An aspartate, set in a loop between a glycine and a phenylalanine, is the only acidic residue in a largely nonpolar site on our target, a putative heme iron utilization protein from Hyphomicrobiales. The binder is a nanobody, numbered sequentially along its chain rather than by an antibody scheme. All structures here are computed, and each change in binding is a model's estimate, not a measurement.

Target sequence: MTEKTDVLREMDDSAVRLIRRLMRSARHAVIATLEPQTGNPIATRIGVSTDHDGTPITLVSALAAHTPALLADPRCSLLVGELGKGDPLAYARMTISAKAKEVIKGSADHTRIEWRYLSHLPKSKLYVGLGDFRFFRLEPENTKLNGGFGRAYQLEAKEWLSLSPVNAELAAAEKNAVDHMNEDHADAIALYARYYAKLPDGKWRITGIDADGFDIADGDEVARIFFEKPLESAKDMHMTLVRMAGEARAGLEADQTSA

Starting nanobody: QVQLQESGGGLVQPGGSLRLSCTASESKLKLYAMGWYRQISGKERELVARIQVPRKRVDYSDSVKGRFTITRDNTKNTVYLQMNSLKRGDTAVYYCNAMFIDDDDILAIWGQGTQVTVSS

Structure prediction before any mutation:
Amino acid sequence: MTEKTDVLREMDDSAVRLIRRLMRSARHAVIATLEPQTGNPIATRIGVSTDHDGTPITLVSALAAHTPALLADPRCSLLVGELGKGDPLAYARMTISAKAKEVIKGSADHTRIEWRYLSHLPKSKLYVGLGDFRFFRLEPENTKLNGGFGRAYQLEAKEWLSLSPVNAELAAAEKNAVDHMNEDHADAIALYARYYAKLPDGKWRITGIDADGFDIADGDEVARIFFEKPLESAKDMHMTLVRMAGEARAGLEADQTSA
Amino acid sequence: QVQLQESGGGLVQPGGSLRLSCTASESKLKLYAMGWYRQISGKERELVARIQVPRKRVDYSDSVKGRFTITRDNTKNTVYLQMNSLKRGDTAVYYCNAMFIDDDDILAIWGQGTQVTVSS
Repeated sequence: MTEKTDVLREMDDSAVRLIRRLMRSARHAVIATLEPQTGNPIATRIGVSTDHDGTPITLVSALAAHTPALLADPRCSLLVGELGKGDPLAYARMTISAKAKEVIKGSADHTRIEWRYLSHLPKSKLYVGLGDFRFFRLEPENTKLNGGFGRAYQLEAKEWLSLSPVNAELAAAEKNAVDHMNEDHADAIALYARYYAKLPDGKWRITGIDADGFDIADGDEVARIFFEKPLESAKDMHMTLVRMAGEARAGLEADQTSA
Repeated sequence: QVQLQESGGGLVQPGGSLRLSCTASESKLKLYAMGWYRQISGKERELVARIQVPRKRVDYSDSVKGRFTITRDNTKNTVYLQMNSLKRGDTAVYYCNAMFIDDDDILAIWGQGTQVTVSS
């Protein structure tokens, strides 16, 4: 009893970082929902991205079992986890208890969420305009993280969500900043992938920026890169990314001379 | 594994017509939508025409409305694109696309592409 409580307390900051990494890196999840007529649990797969505060967002078809379920009862749970070889229970994963909220077509939220979702999951462009697809925010309440090897953490959503007072400002600036970096600064993005994400060279692009960091992708390969400190304004986006490119270049040069 | 068999296309003069055909191989997955996209040189791939199977809804891009007609053989997974009153701007590679949906998966399959050239 006491040892378990102490372990959870000691690991709170690392648990928050791991939850955020798992959530921001996820592009698919398992969702548990309730059948409308029976209340029986159903588990299905969904595509997933995140809003600026880290809330999961999804685009779902009326033909999928989870869609009528969420419309009838918004209670749901998400399973998000790392994949790997060997014992699957040794990998970090988390369960997020959430309530679904439909994103209303024609709203400013719909425009923002559609852009982010398609930036993170571009294959969804094929069906986003179909009339029976709709977006949901899956608003988290509680999270249970298994860090692997029996370590467990439980956090309220407010403890790990990126609840920044500038989220609306960042959201309004995001598309232009992402487009500018992708159009004009491919060399910088390559440096981010190599230095911060420790990934091989590729055709990396930025797919989203929030207060805590940014996301890159090369096809189906995705990575999350955190800022050293949260952004405090939309003005900070470009300058922070320029600074990080310089740091990456210097770090990679130092690595070459030390070999 | 689902495969698409495309046919049709070729060279035609402005004002002419062509008919494209695309057949999806049989699958345990339910066909959700099927249609055609095109890539004009130097541009991104864009929707031309699409049939949504469950709702029997047809979508056309504004640039082809009234000139192109998509139809489906209800007994097969086959769609046809009748392209009339062709213009030089319709020159592109035309890709058949089929979307299948399972309980929780959407699978999109692309054809190899068919060249349509409108030249006087």

Each mutant is built on and compared with the best design so far, called the reference. We begin with the starting nanobody, which the model cannot place on the target with confidence.

The first mutant has isoleucine in place of Arg50 and glutamate in place of Arg55, both in the binder's CDR2, and is predicted to bind about as well as the reference. Two positive charges go and a negative one arrives, but the placement remains uncertain, so there are no contacts to interpret.

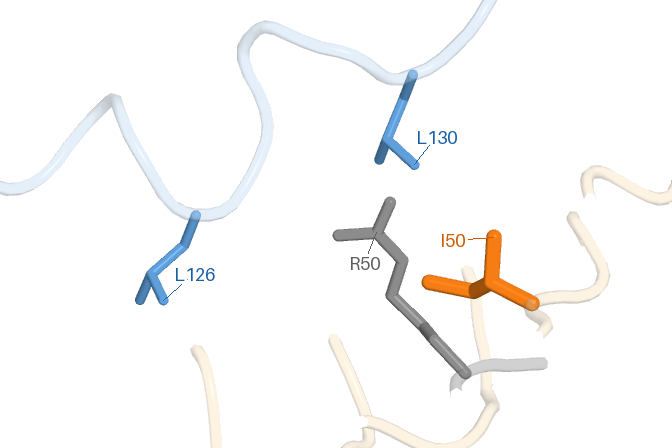
Isoleucine in place of Arg50 near target Leu126 and Leu130, with the old side chain gray, the new one orange and the target's residues blue. The close-ups each come from a single predicted structure, whose polar contacts are dashed; the text counts only contacts that most of the models share.

Leucine in place of Arg57, also in CDR2, leaves predicted binding essentially unchanged. Trading this charge for a hydrophobic side chain does not settle the nanobody on the target.

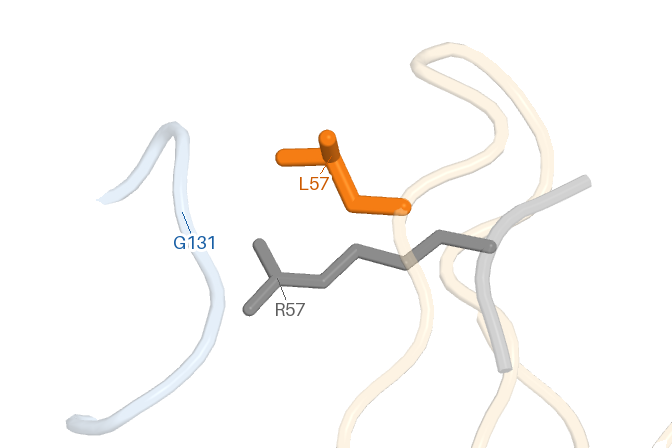
Leucine in place of Arg57, with target Gly131.

With leucine in place of Arg50 and methionine in place of Ile106 in CDR3, the prediction again stays level. Both new side chains could pack against a nonpolar surface, yet no reliable binding mode appears.

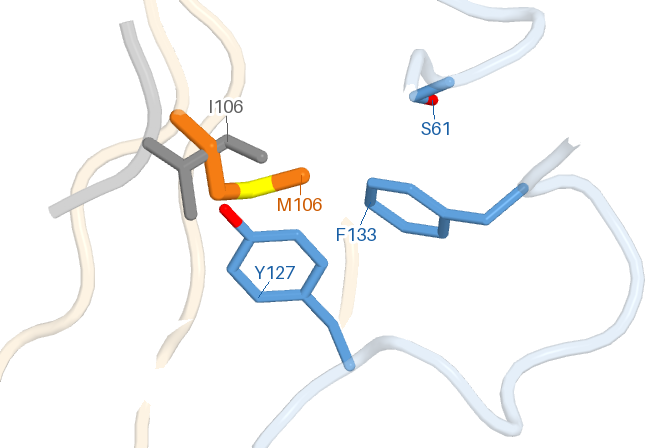
Methionine in place of Ile106, with target Ser61, Tyr127 and Phe133.

Valine in place of Met99 makes no appreciable difference to predicted binding. This CDR3 side chain becomes shorter and branched, and the complex is still undefined.

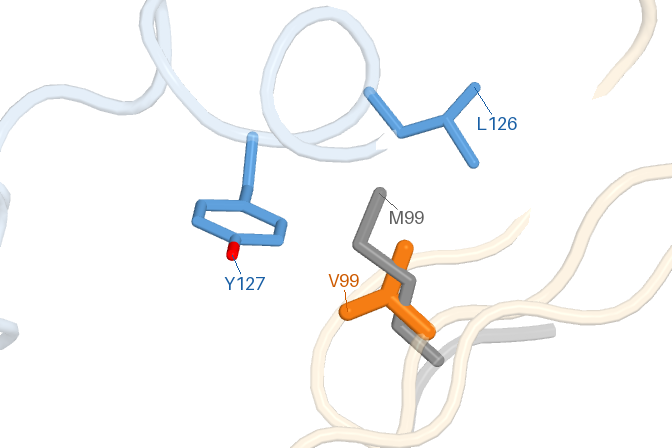
Valine in place of Met99, with target Leu126 and Tyr127.

Glycine in place of Arg57 is predicted to bind much as the reference does. The whole side chain is gone, but without a trustworthy pose we learn little about what it could contribute.

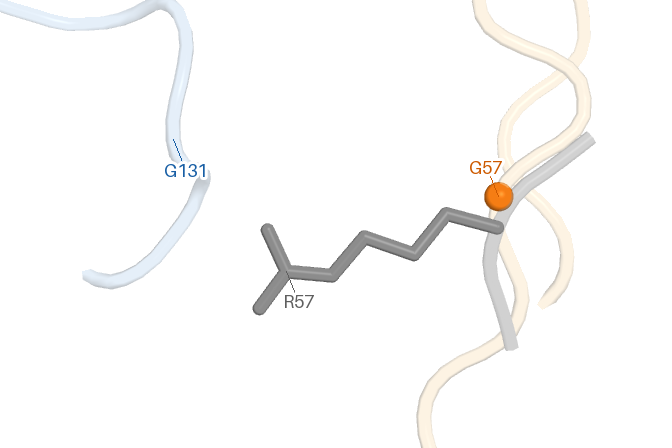
Glycine in place of Arg57, with target Gly131.

A mutant with aspartate in place of Arg55 and alanine in place of Ile106 is predicted to bind more weakly. It reverses a charge and trims a hydrophobic side chain. Neither design has a dependable pose, so contacts cannot explain the drop.

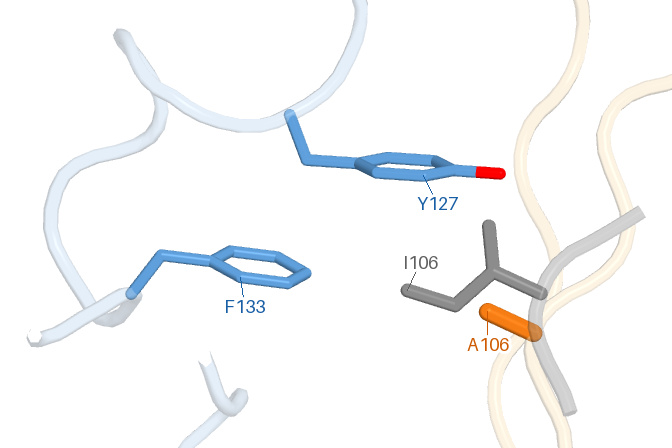
Alanine in place of Ile106, with target Tyr127 and Phe133.

Arginine in place of Pro54, together with glutamate in place of Asp105, gives a nanobody predicted to bind far more tightly. A defined complex now emerges. In CDR2, Arg54 lies against target Leu63 and forms a salt bridge with the site's aspartate, Asp132. In CDR3, Glu105, one methylene longer than the residue it replaces, pairs with target Arg45. Two complementary charge pairs plausibly fix the orientation, though we cannot divide the credit. This mutant becomes the reference.

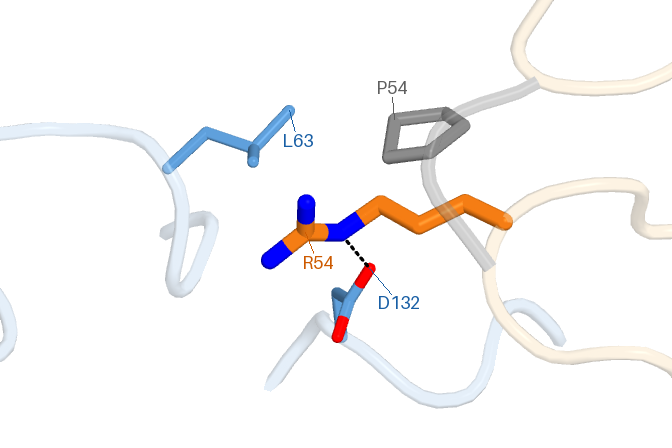
Arginine in place of Pro54, with target Leu63 and Asp132.

Serine in place of Arg55 and lysine in place of Ile106 make predicted binding much weaker. Arg55 touches target Gly131 and bridges to Asp132, whereas serine keeps no lasting contact. Ile106 nestles among target Leu63, Tyr127 and Phe133. Lysine keeps the two aromatic contacts and hydrogen-bonds to the backbone of target Leu59, but brings a charge into nonpolar surroundings, which is probably costly. The nanobody shifts: its Tyr32 and Ile101 reach Phe133, while the salt bridges from Arg54 to Asp132 and from binder Glu44 to target Lys125 break.

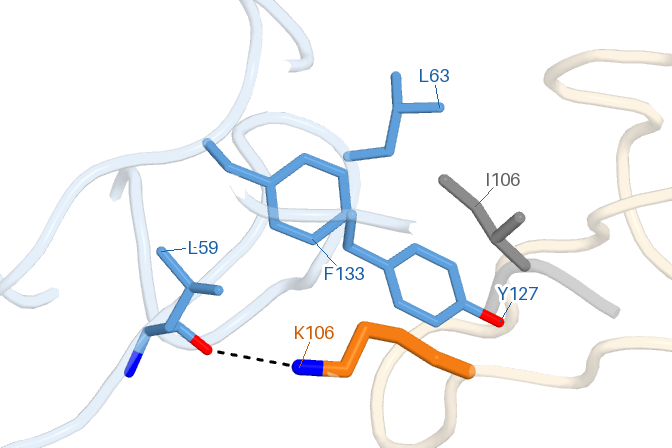
Lysine in place of Ile106, with target Leu59, Leu63, Tyr127 and Phe133.

The mutant with valine in place of Arg54 and lysine in place of Asp104 is predicted to bind far more weakly. The defined pose disappears. Valine cannot reproduce the salt bridge from Arg54 to target Asp132. Asp104 only grazes target Leu63, Ala64 and Ala65, but lysine there puts a positive charge beside the binder's Glu105 and might disturb its pairing with Arg45. Either mutation could be responsible.

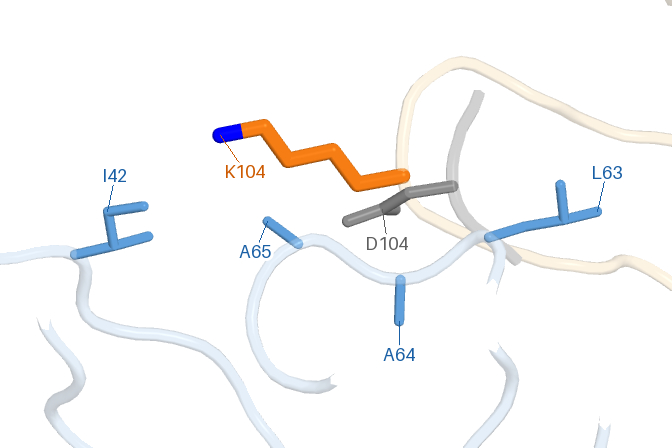
Lysine in place of Asp104, with target Ile42, Leu63, Ala64 and Ala65.

With leucine in place of Tyr32 in CDR1 and isoleucine in place of Ala108 in CDR3, the nanobody is predicted to bind more tightly. Tyr32 contacts target Leu63 and Leu130 and hydrogen-bonds to Asp132; the smaller leucine rests on Leu63 and Phe133. Ala108 scarcely reaches target Leu126 and Tyr127, while isoleucine packs against both.

Elsewhere, binder Ala33 meets Leu130, Asp104 meets target Thr44, and Arg55 hydrogen-bonds to the Gly131 backbone. The salt bridges of binder Glu44, Arg54 and Arg55 are all lost, which suggests that a better nonpolar fit can outweigh several charge pairs. Both mutations pass into the new reference.

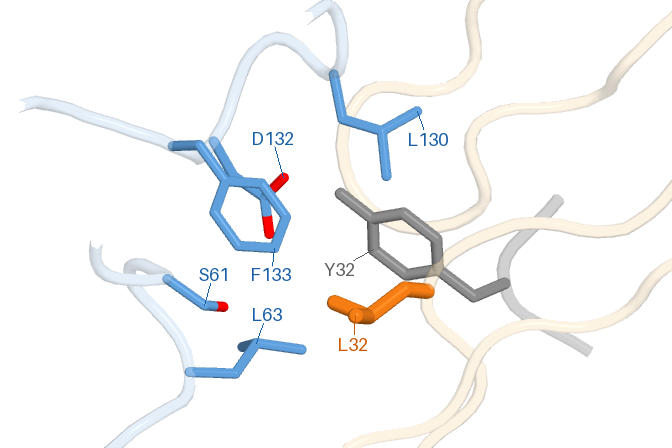
Leucine in place of Tyr32, with target Ser61, Leu63, Leu130, Asp132 and Phe133.

Glutamine in place of Leu107 is also predicted to bind more tightly. Neither side chain makes steady contact with the target, so the effect seems indirect. Binder Ile101 gains a contact with target Ser61, perhaps through a small adjustment of CDR3. The reference now includes Gln107.

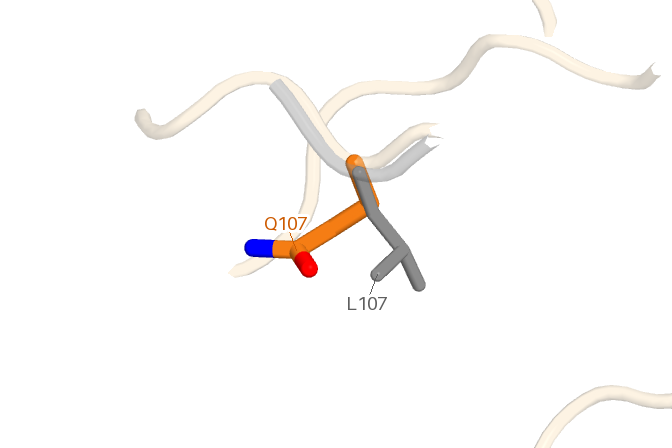
Glutamine in place of Leu107, with no target residue near enough to be drawn.

Proline in place of Lys30 and glycine in place of Asp104 yield a mutant predicted to bind much more weakly. Position 30 only brushes target Leu63 with either residue. By now, however, Asp104 fits against target Thr44, Ala64 and Ala65 and hydrogen-bonds to the Ala65 backbone, while glycine merely skims Arg45, Ala64 and His66. Binder Met99 also loses Leu130, and Ile101 loses Ser61. A loosened CDR3 is the likelier cause, although proline may contribute by constraining CDR1.

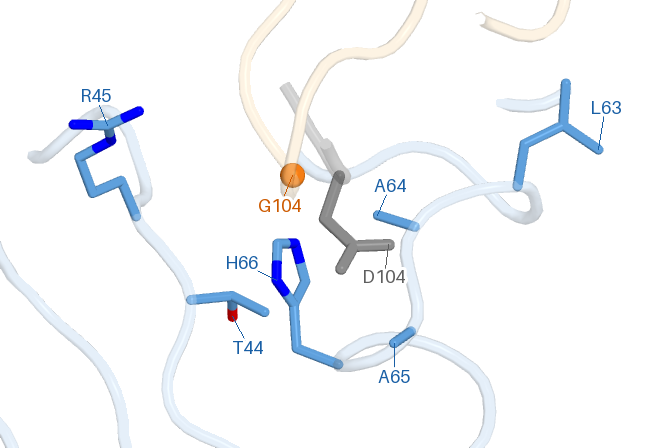
Glycine in place of Asp104, with target Thr44, Arg45, Leu63, Ala64, Ala65 and His66.

Given arginine in place of Leu32 and phenylalanine in place of Ala33, the nanobody is predicted to bind far more weakly. Arg32 keeps target Leu63 and bridges to Asp132, but gives up Phe133. Phe33 adds target Leu126 to the Leu130 contact that alanine makes. Meanwhile binder Met99 leaves Leu126 and picks up Phe133, and Gln52 loses its hydrogen bond to the Gly131 backbone. The two larger side chains probably crowd their neighbors, so new contacts need not mean a better fit.

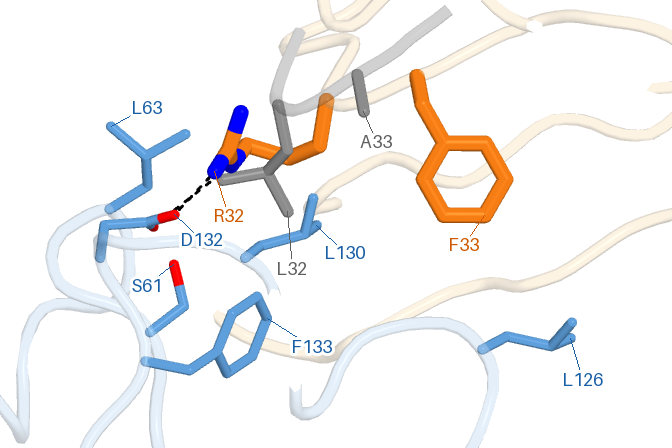
Arginine in place of Leu32 and phenylalanine in place of Ala33, with target Ser61, Leu63, Leu126, Leu130, Asp132 and Phe133.

Aspartate in place of Gln52, paired with isoleucine in place of Arg55, is predicted to tighten binding. Asp52 preserves the packing on target Leu130 and the hydrogen bond to the Gly131 backbone. Ile55 still rests on Gly131; it forfeits the arginine's hydrogen bond there but removes a positive charge close to target Arg134. Binder Arg54 regains its salt bridge with Asp132, and Arg57 hydrogen-bonds to the backbone of target Gly129. Less repulsion may let CDR2 seat better, though neither mutation is tested alone. The reference takes both.

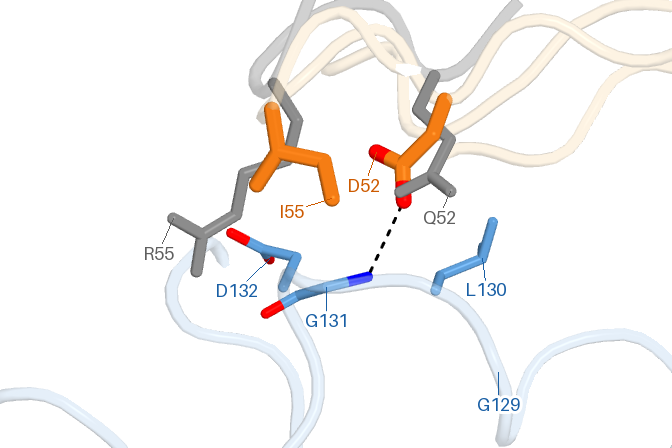
Aspartate in place of Gln52 and isoleucine in place of Arg55, with target Gly129, Leu130, Gly131 and Asp132.

A mutant carrying glycine in place of Arg57 and phenylalanine in place of Ile108 is predicted to bind more weakly. Glycine loses the hydrogen bond to target Gly129, and the bulkier phenylalanine contacts the same Leu126 and Tyr127 as isoleucine. The glycine made no difference earlier, but that nanobody had no defined interface to lose. Here the missing bond or the ring's fit could account for the decline.

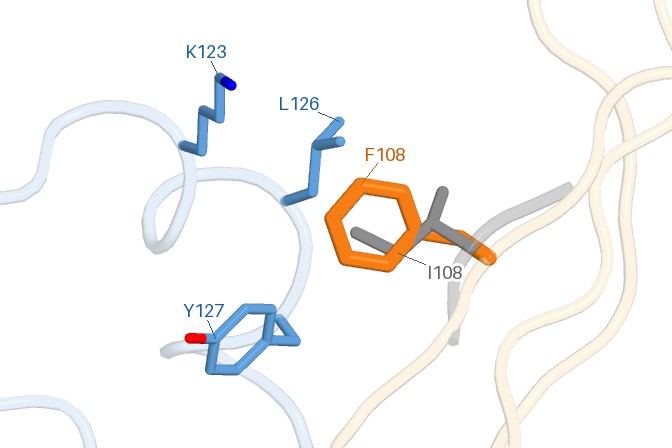
Phenylalanine in place of Ile108, with target Lys123, Leu126 and Tyr127.

The best design therefore carries Leu32, Asp52, Arg54, Ile55, Glu105, Gln107 and Ile108. It has a confidently modelled interface and is predicted to bind far more tightly than the starting nanobody.

Final nanobody: QVQLQESGGGLVQPGGSLRLSCTASESKLKLLAMGWYRQISGKERELVARIDVRIKRVDYSDSVKGRFTITRDNTKNTVYLQMNSLKRGDTAVYYCNAMFIDDDEIQIIWGQGTQVTVSS

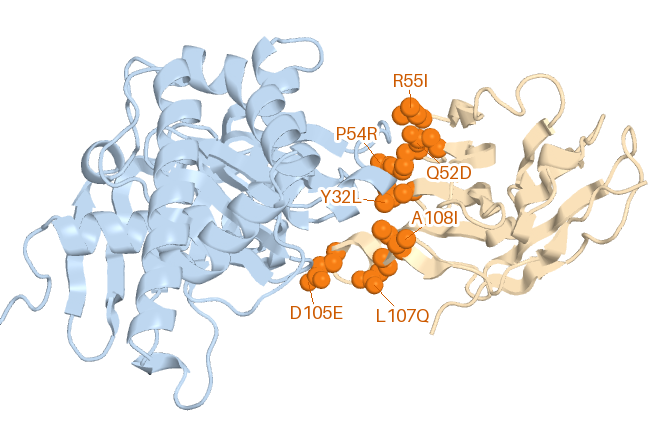
The whole final complex, with the target pale blue, the binder pale orange and the side chains that differ from the start as orange spheres.

For this target, the predictions favor a nonpolar core with polar anchors around it. Target Leu126, Tyr127 and Leu130 are covered by the binder's small Ala33, its aliphatic Met99 and Ile108, and framework Tyr37 and Trp110. Leu63 and Phe133 suit medium-sized aliphatic side chains, supplied by Leu32, Ile101 and Ile106.

Around that core, the favored binder has arginine at 54 facing target Asp132, glutamate at 105 facing Arg45, and aspartate at 104 bonding to the Ala65 backbone. Its Arg50, Asp52 and Arg57 hydrogen-bond to the backbone of target Leu126, Gly131 and Gly129, respectively. Position 55 does well with uncharged isoleucine, and 107, off the contact surface, with polar glutamine.

The predictions argue against positive charge at binder positions 32, 104 and 106, aromatic bulk at 33 and 108, and stripping the side chains from 54, 57 and 104. Each of these warnings comes from a double mutant, so the part played by any one position remains an inference.